# Side-chain replacements in a nanobody modelled against a TusA family sulfurtransferase

The target was a sulfurtransferase TusA family protein from the Terrabacteria group.

Target sequence: MSASVEELKAIATPVVVDARGVSCPGPILAAKKQIAGVTVGNVMEVLATDSGTLKDIPAWCRKMGHDFLGSFEEAGAIHLFLRKAK

Starting nanobody, numbered sequentially rather than by an antibody scheme: QVQLQESGGGTVQPGGSLKLSCSAAPEISSNIAKMGWFRQAPGQEREFVAGIRWLSGSTYYADSVKGRFTISRDNAMNAVYLQMNSVKAEDTAVYYCAAELIIPYGGTREETLYWGQGTQVTVSS

Structure prediction before any mutation:
Amino acid sequence: MSASVEELKAIATPVVVDARGVSCPGPILAAKKQIAGVTVGNVMEVLATDSGTLKDIPAWCRKMGHDFLGSFEEAGAIHLFLRKAK
Amino acid sequence: QVQLQESGGGTVQPGGSLKLSCSAAPEISSNIAKMGWFRQAPGQEREFVAGIRWLSGSTYYADSVKGRFTISRDNAMNAVYLQMNSVKAEDTAVYYCAAELIIPYGGTREETLYWGQGTQVTVSS
Repeated sequence: MSASVEELKAIATPVVVDARGVSCPGPILAAKKQIAGVTVGNVMEVLATDSGTLKDIPAWCRKMGHDFLGSFEEAGAIHLFLRKAK
Repeated sequence: QVQLQESGGGTVQPGGSLKLSCSAAPEISSNIAKMGWFRQAPGQEREFVAGIRWLSGSTYYADSVKGRFTISRDNAMNAVYLQMNSVKAEDTAVYYCAAELIIPYGGTREETLYWGQGTQVTVSS
């Protein structure tokens, strides 16, 4: 179940990873690299421009057992939010 | 080279007010993801006080300071302020400014974390 844009913007302390201007599979690779440094229960935000991330990041979260919280587009970027579940 | 510079610390009476400031060096200010304040009293662990998520402007507070402290940022988006009102003896601590940048593609989180050197706040009766 995806959170609203207002709920996503209210997330307190997301780790933010830049993958803007990077084509698939770069955004997944960036998420995979940084998720190890995220504490279980904490949120990672990925910044992207490749629309394929809207399909790829949620699928990766399902595979890894992480919680995909939702996404929105703003100022030419896609903001994707996920919580490390394990 | 100092990347975060705190100011505004000092001595204040219980119930009084004090405003802390922290400026970010130009090298980091354009990529800030979040910025805020922590504090450490003698013999205690450093604890979160207040923070602001840079892109949305959303603010966050420790329960112990809610309703008394306000975090804000300047229009140039290179500084944060902590307005401390109705201060109490337990607010006595060294206050640290902290910033975390957006992690660049291919980078590491540790390279994006910055701390100031701290500014002393003393609440004395």

All structures and binding effects reported here were computed, not measured.

## Ile103Asn

The Ile103Asn mutant, altered in CDR3, was predicted to bind worse than the starting design, which remained the template. Neither could be placed reliably on the target, so contacts offered no explanation.

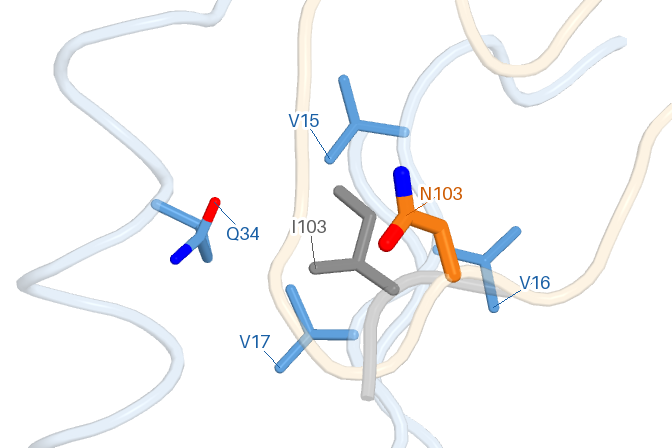
Ile103Asn near target Val15, Val16, Val17 and Gln34, with the old side chain gray, the new one orange and target residues blue. Throughout, dashed lines are the polar contacts of just the one model drawn; the discussion ignores those that don't recur across predictions.

## Tyr60Pro and Leu113Asn

Introducing Tyr60Pro in CDR2 and Leu113Asn in CDR3 improved predicted binding, and this mutant became the template. A well-defined pose emerged, with Pro60 against target Lys9 and Asn113 against target Pro14. The contributions of the two replacements could not be separated.

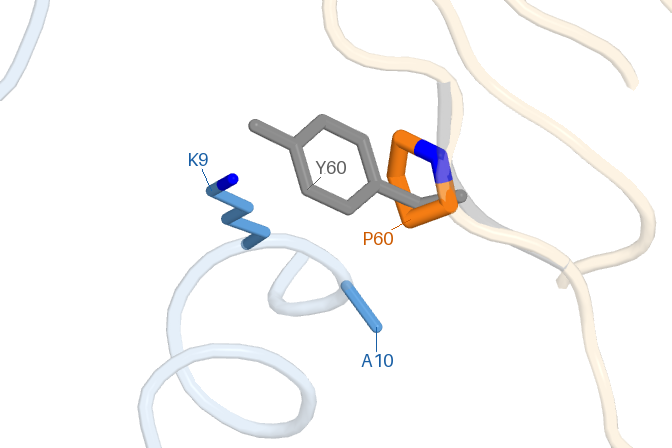
Tyr60Pro beside target Lys9 and Ala10, with the old binder laid onto the new pose.

## Ile103Asp

Relative to the template, Ile103Asp made the predicted interaction much weaker. Ile103 had packed against target Gln34 and formed backbone-to-backbone hydrogen bonds with target Val16 and Asp18, whereas the mutant had no reliable pose. As asparagine had also fared poorly, a nonpolar, β-branched side chain probably supported this strand-like pairing.

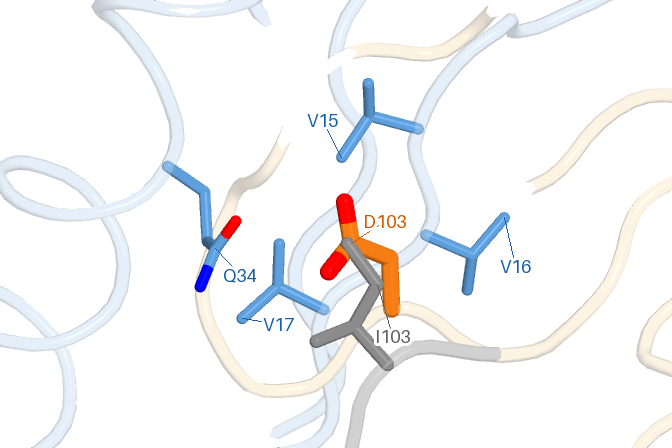
Ile103Asp near target Val15, Val16, Val17 and Gln34, with the mutant laid onto the template's pose.

## Gly107Ala

With Gly107Ala in CDR3, modelled binding got worse. The glycine backbone had hydrogen-bonded to target Lys33 and Gln34, and alanine kept only the bond to Gln34. The added methyl group may have restricted the loop's conformation.

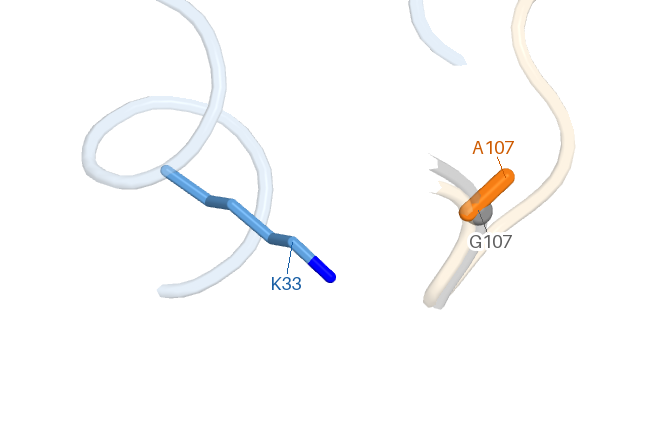
Gly107Ala beside target Lys33.

## Lys34Arg

The Lys34Arg mutant, altered in CDR1, was predicted to be a far better binder and became the template. Lysine had formed a salt bridge with target Glu45 and hydrogen bonds with target Thr13 and the Ile11 backbone. Arginine instead bonded to the backbone of target Lys9 and Ile11, plausibly because its broad guanidinium group can span neighbouring carbonyls.

Elsewhere, binder Arg53 gained a salt bridge with target Glu74, and binder Glu100 exchanged hydrogen bonds to target Thr13 for packing against Pro14. The gain may therefore have reflected a wider rearrangement.

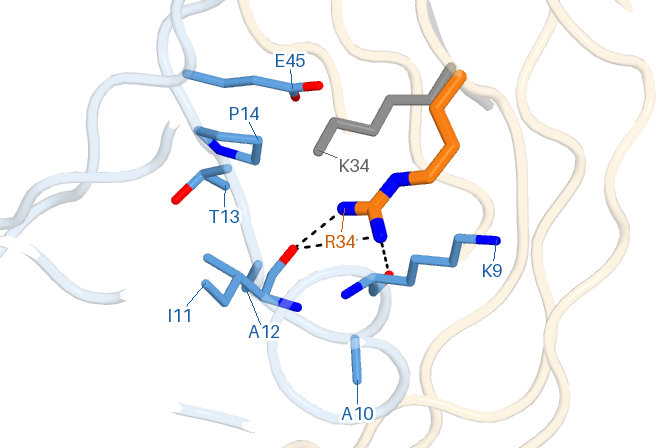
Lys34Arg with target residues Lys9 through Pro14 and Glu45.

## Arg53Leu

Introducing Arg53Leu in CDR2 brought a decline in predicted binding. Arginine had formed salt bridges with target Glu45 and Glu74, hydrogen-bonded to His79 and rested against Lys9. Leucine packed against target Lys9 and Phe72 but could make no polar bonds. Binder Arg34 took over the pairing with Glu45, apparently without fully compensating.

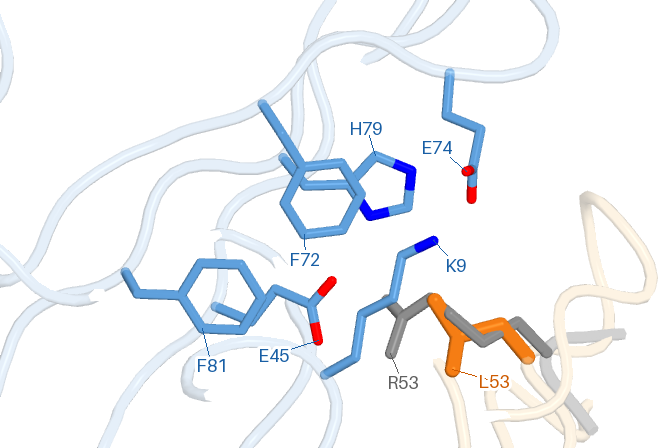
Arg53Leu among target Lys9, Glu45, Phe72, Glu74, His79 and Phe81.

## Pro60Leu

Pro60Leu made the computed interaction much weaker than the template's. Leucine extended proline's contact with target Lys9 to Glu6 and Ala10, but binder Phe48 lost its packing against target Ala10, and binder Trp115 against target Thr13. The larger side chain may have nudged the framework away from the target.

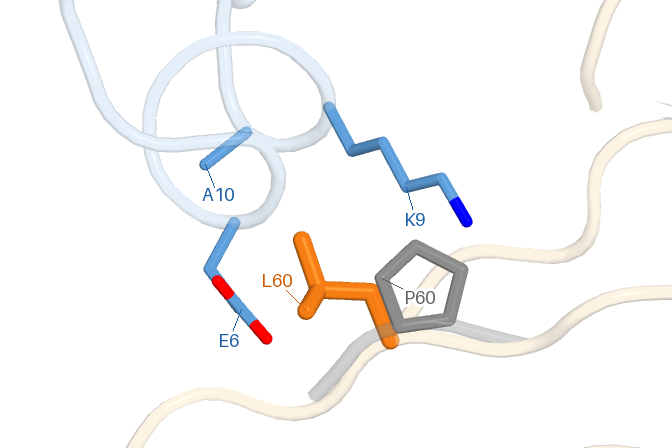
Pro60Leu beside target Glu6, Lys9 and Ala10.

## Glu100Phe

With Glu100Phe in CDR3, predicted binding got much worse. Side-chain packing shifted from target Thr13 and Pro14 to Ala12 and Thr13, while binder Asn113 lost its contact with Thr13 and its hydrogen bond to the Pro14 backbone. The ring probably crowded this target loop.

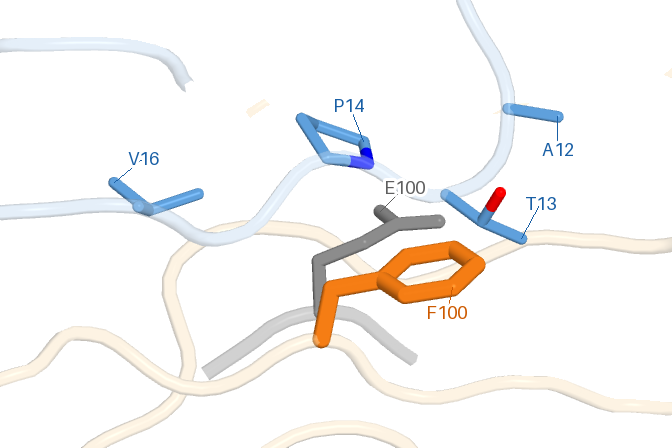
Glu100Phe near target Ala12, Thr13, Pro14 and Val16.

## Ser56Lys

In the model, the CDR2 mutant Ser56Lys looked like a far worse binder than the template. Serine had hydrogen-bonded to target Glu74. Despite its complementary charge, lysine only lay against target Ala75, and binder Arg53 lost its salt bridge with Glu74. A short hydrogen-bond donor seemed to suit the site better.

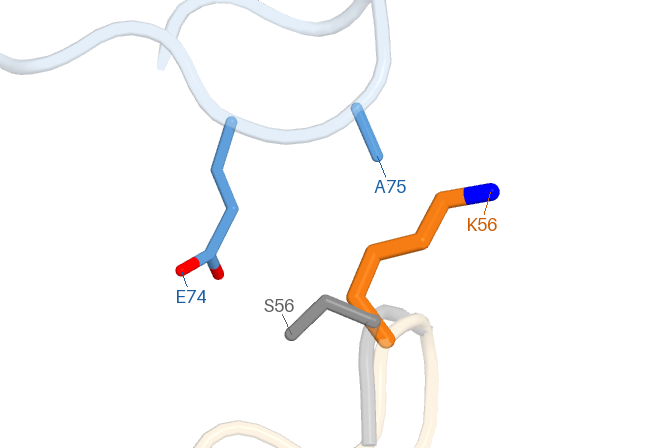
Ser56Lys beside target Glu74 and Ala75.

## Pro104Arg

Introducing Pro104Arg in CDR3 caused a large decline in predicted binding. Proline had only grazed target Asp18. Arginine formed a salt bridge with it but also approached the positively charged target Arg20. Repulsion, or the loss of proline's rigidity, may have outweighed the new bond.

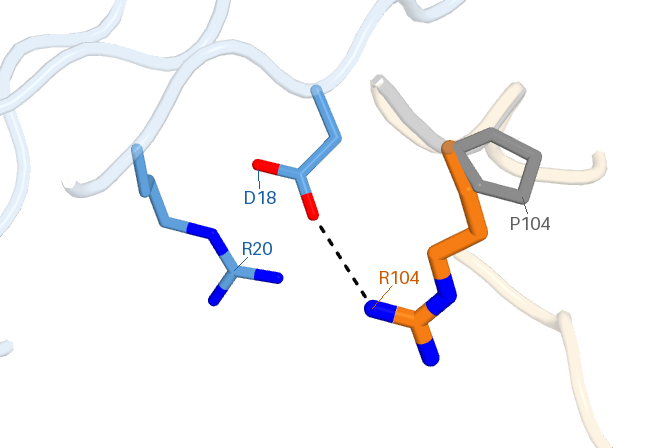
Pro104Arg near target Asp18 and Arg20.

## Arg34Asn

Relative to the template, Arg34Asn made the modelled interaction much weaker. Hydrogen bonding moved from the backbone of target Lys9 and Ile11 to that of Pro14, and binder Arg53 lost its salt bridge with target Glu74. Framework residues Phe38 and Phe48 also changed partners, suggesting that asparagine was too short to hold the pose.

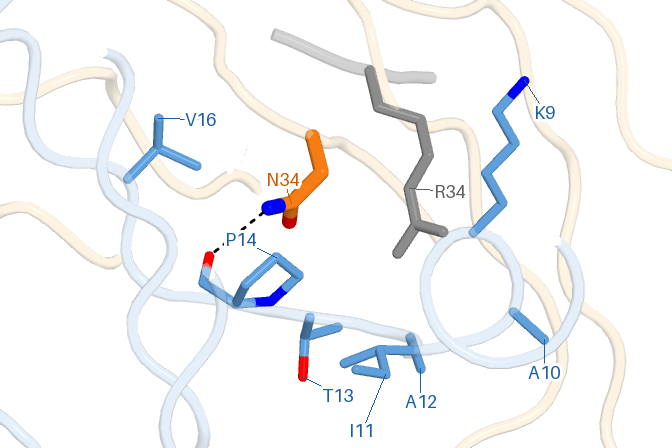
Arg34Asn with target residues Lys9 through Pro14 and Val16.

## Arg53Ile and Ser58Asp

With Arg53Ile and Ser58Asp together in CDR2, predicted binding got much worse, and no reliable pose remained. In the template, Arg53 had paired with target Glu45 and Glu74, and Ser58 had hydrogen-bonded to target Lys9. Removing a positive charge and adding a negative one near these glutamates was plausibly unfavorable, although neither replacement was tested alone.

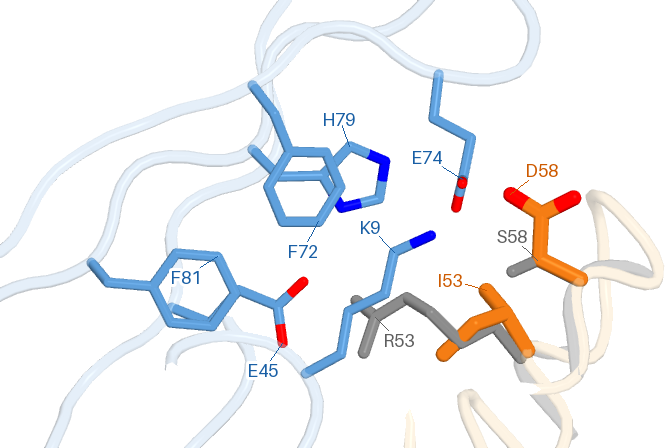
Arg53Ile and Ser58Asp near target Lys9, Glu45, Glu74 and His79, with the mutant laid onto the template's pose.

## Glu100Thr

The Glu100Thr mutant was predicted to be a better binder and became the template. Whereas glutamate had lain against target Thr13 and Pro14, threonine packed against Pro14 and Val16. Binder Ile102 also reached Val16, and binder Arg34 gained contact with Pro14 and a hydrogen bond to the target's Ala12 backbone. A compact, uncharged residue appeared to fit this largely nonpolar patch better than glutamate or phenylalanine.

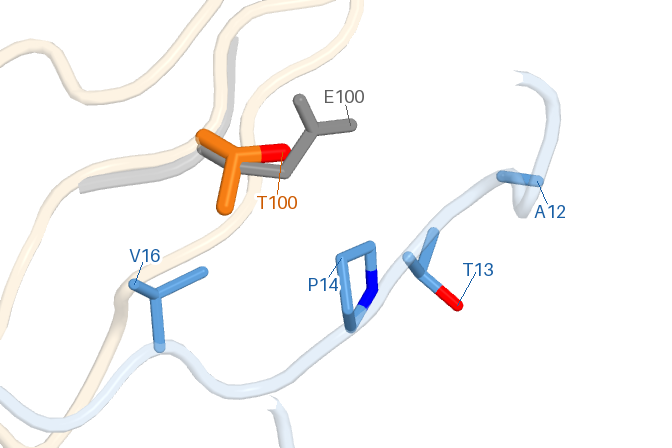
Glu100Thr near target Ala12, Thr13, Pro14 and Val16.

## Ala33Met and Arg34Trp

Introducing Ala33Met and Arg34Trp in CDR1 lowered predicted binding. Alanine had packed against target Val16, whereas methionine only brushed Val16 and Leu47. Tryptophan rested against target Ala12 without arginine's hydrogen bonds to the Ile11 and Ala12 backbone. Either replacement could have been responsible.

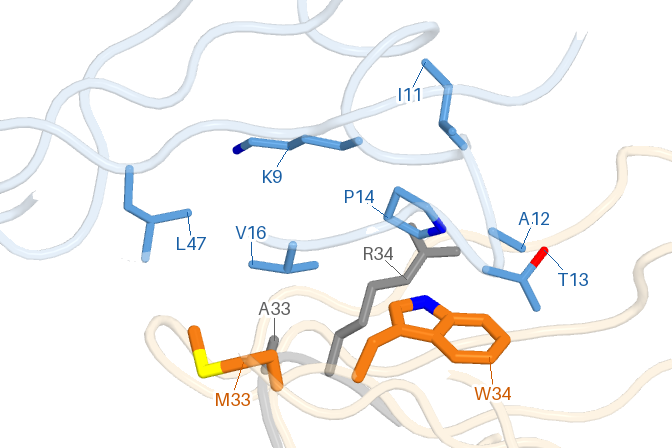
Ala33Met and Arg34Trp near target Ile11, Ala12, Pro14, Val16 and Leu47.

## Arg53Asn

Arg53Asn made the computed interaction much weaker than the template's. Arginine had contacted target Lys9, paired with Glu45 and hydrogen-bonded to His79, while asparagine made only marginal contact with His79. Binder Arg34 again picked up Glu45, but lost its bond to the target's Ala12 backbone. Taken with the leucine mutant, this suggested that both reach and positive charge mattered.

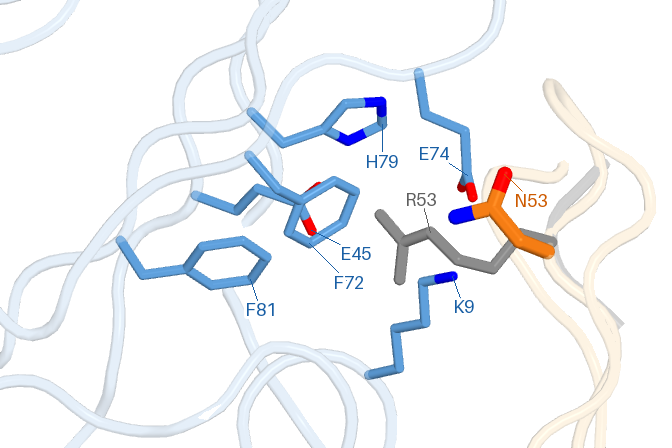
Arg53Asn among target Lys9, Glu45, Phe72, Glu74, His79 and Phe81.

## Leu101Trp

With Leu101Trp in CDR3, modelled binding got worse. Both side chains made only slight contact with target Val16, so the added bulk provided no new packing. Neighbouring binder Thr100 lost its contact with Val16, which pointed to an indirect effect on the loop.

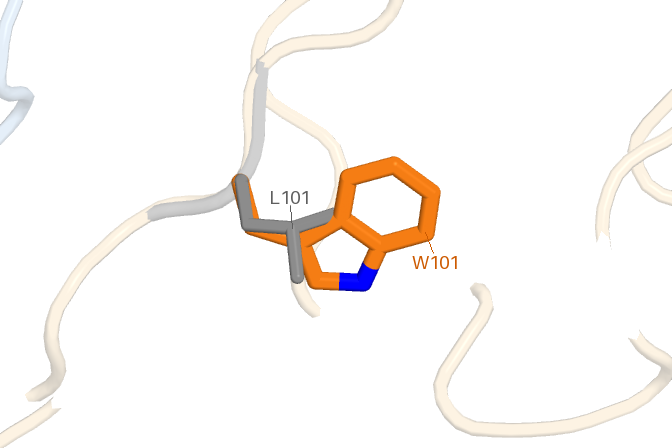
Leu101Trp, with no target residue close enough to be drawn.

## Ser58Trp

The CDR2 mutant Ser58Trp was predicted to be a far worse binder than the template. Tryptophan lay against target Lys9 in place of serine's hydrogen bond, and binder Thr100 lost contact with target Val16. New packing by binder Arg53 against target Phe72 and Glu74 apparently did not offset these losses.

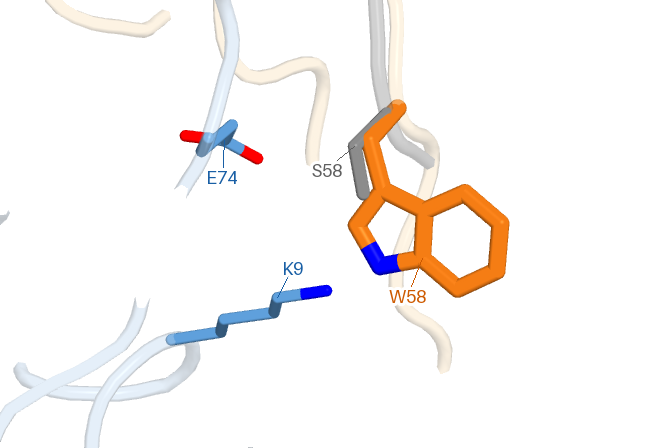
Ser58Trp near target Lys9 and Glu74.

## Asn113Asp

Introducing Asn113Asp in CDR3 produced a large decline in predicted binding. Aspartate still packed against target Thr13 but lost asparagine's hydrogen bonds to the Thr13 and Pro14 backbone. Because the side chains are similar in shape, the likely cause was that a carboxylate cannot donate hydrogen bonds to backbone carbonyls.

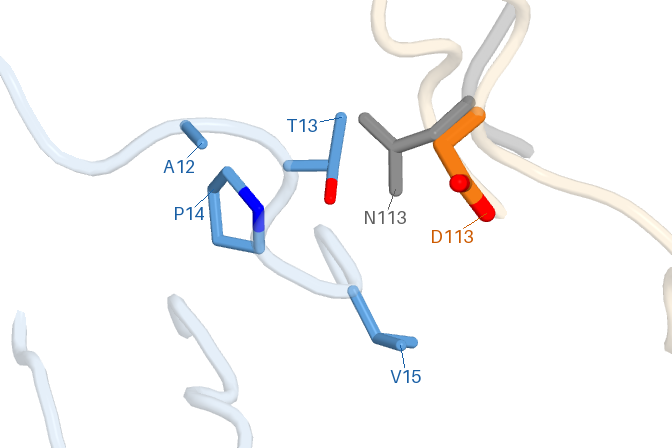
Asn113Asp beside target Ala12, Thr13, Pro14 and Val15.

## Final design and target preferences

The best design carried Lys34Arg, Tyr60Pro, Glu100Thr and Leu113Asn. It had a confidently modelled interface and was predicted to bind far better than the starting nanobody.

Final sequence: QVQLQESGGGTVQPGGSLKLSCSAAPEISSNIARMGWFRQAPGQEREFVAGIRWLSGSTPYADSVKGRFTISRDNAMNAVYLQMNSVKAEDTAVYYCAATLIIPYGGTREETNYWGQGTQVTVSS

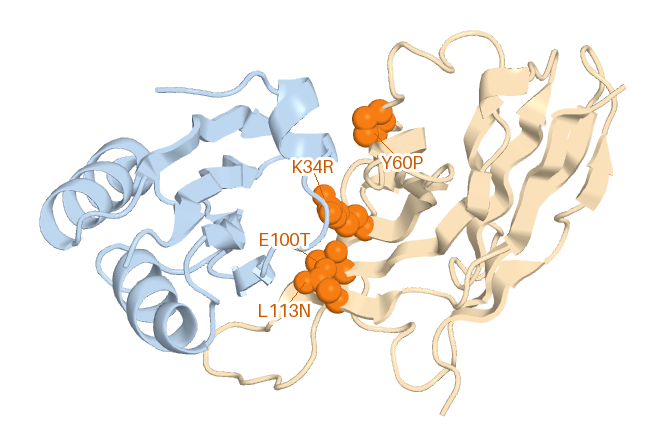
The final complex, with the target pale blue, the binder pale orange and side chains that differ from the start shown as orange spheres.

Along the target's Ile11–Pro14 loop, the predictions favored side chains that donate hydrogen bonds to the backbone: a long arginine at binder position 34 and a neutral asparagine at 113. Compact Thr100 suited the adjoining target Pro14 and Val16. Framework residues Phe38, Phe48 and Trp115, which were not varied, covered target Ala10, Ala12 and Thr13.

In CDR2, the predictions favored a long, positive side chain at 53, facing target Glu45 and His79. Small serines at 56 and 58 bonded to target Glu74 and Lys9, respectively, and compact Pro60 rested against Lys9.

In CDR3, binder Ile103 and the unvaried Tyr105 paired backbone to backbone with the target strand from Val16 to Asp18. Tyr105 also packed against target Ala19, Val22, Gly26 and Ala30, while binder Gly106 and Gly107 bonded to target Lys33 and Gln34. Here the predictions favored keeping nonpolar Ile103, rigid Pro104 and flexible Gly107.

The predictions disfavored bulkier residues at binder positions 56, 58, 60, 100, 101 and 107, loss of either Arg34 or Arg53, aspartate at 103 or 113, and arginine at 104, close to target Arg20.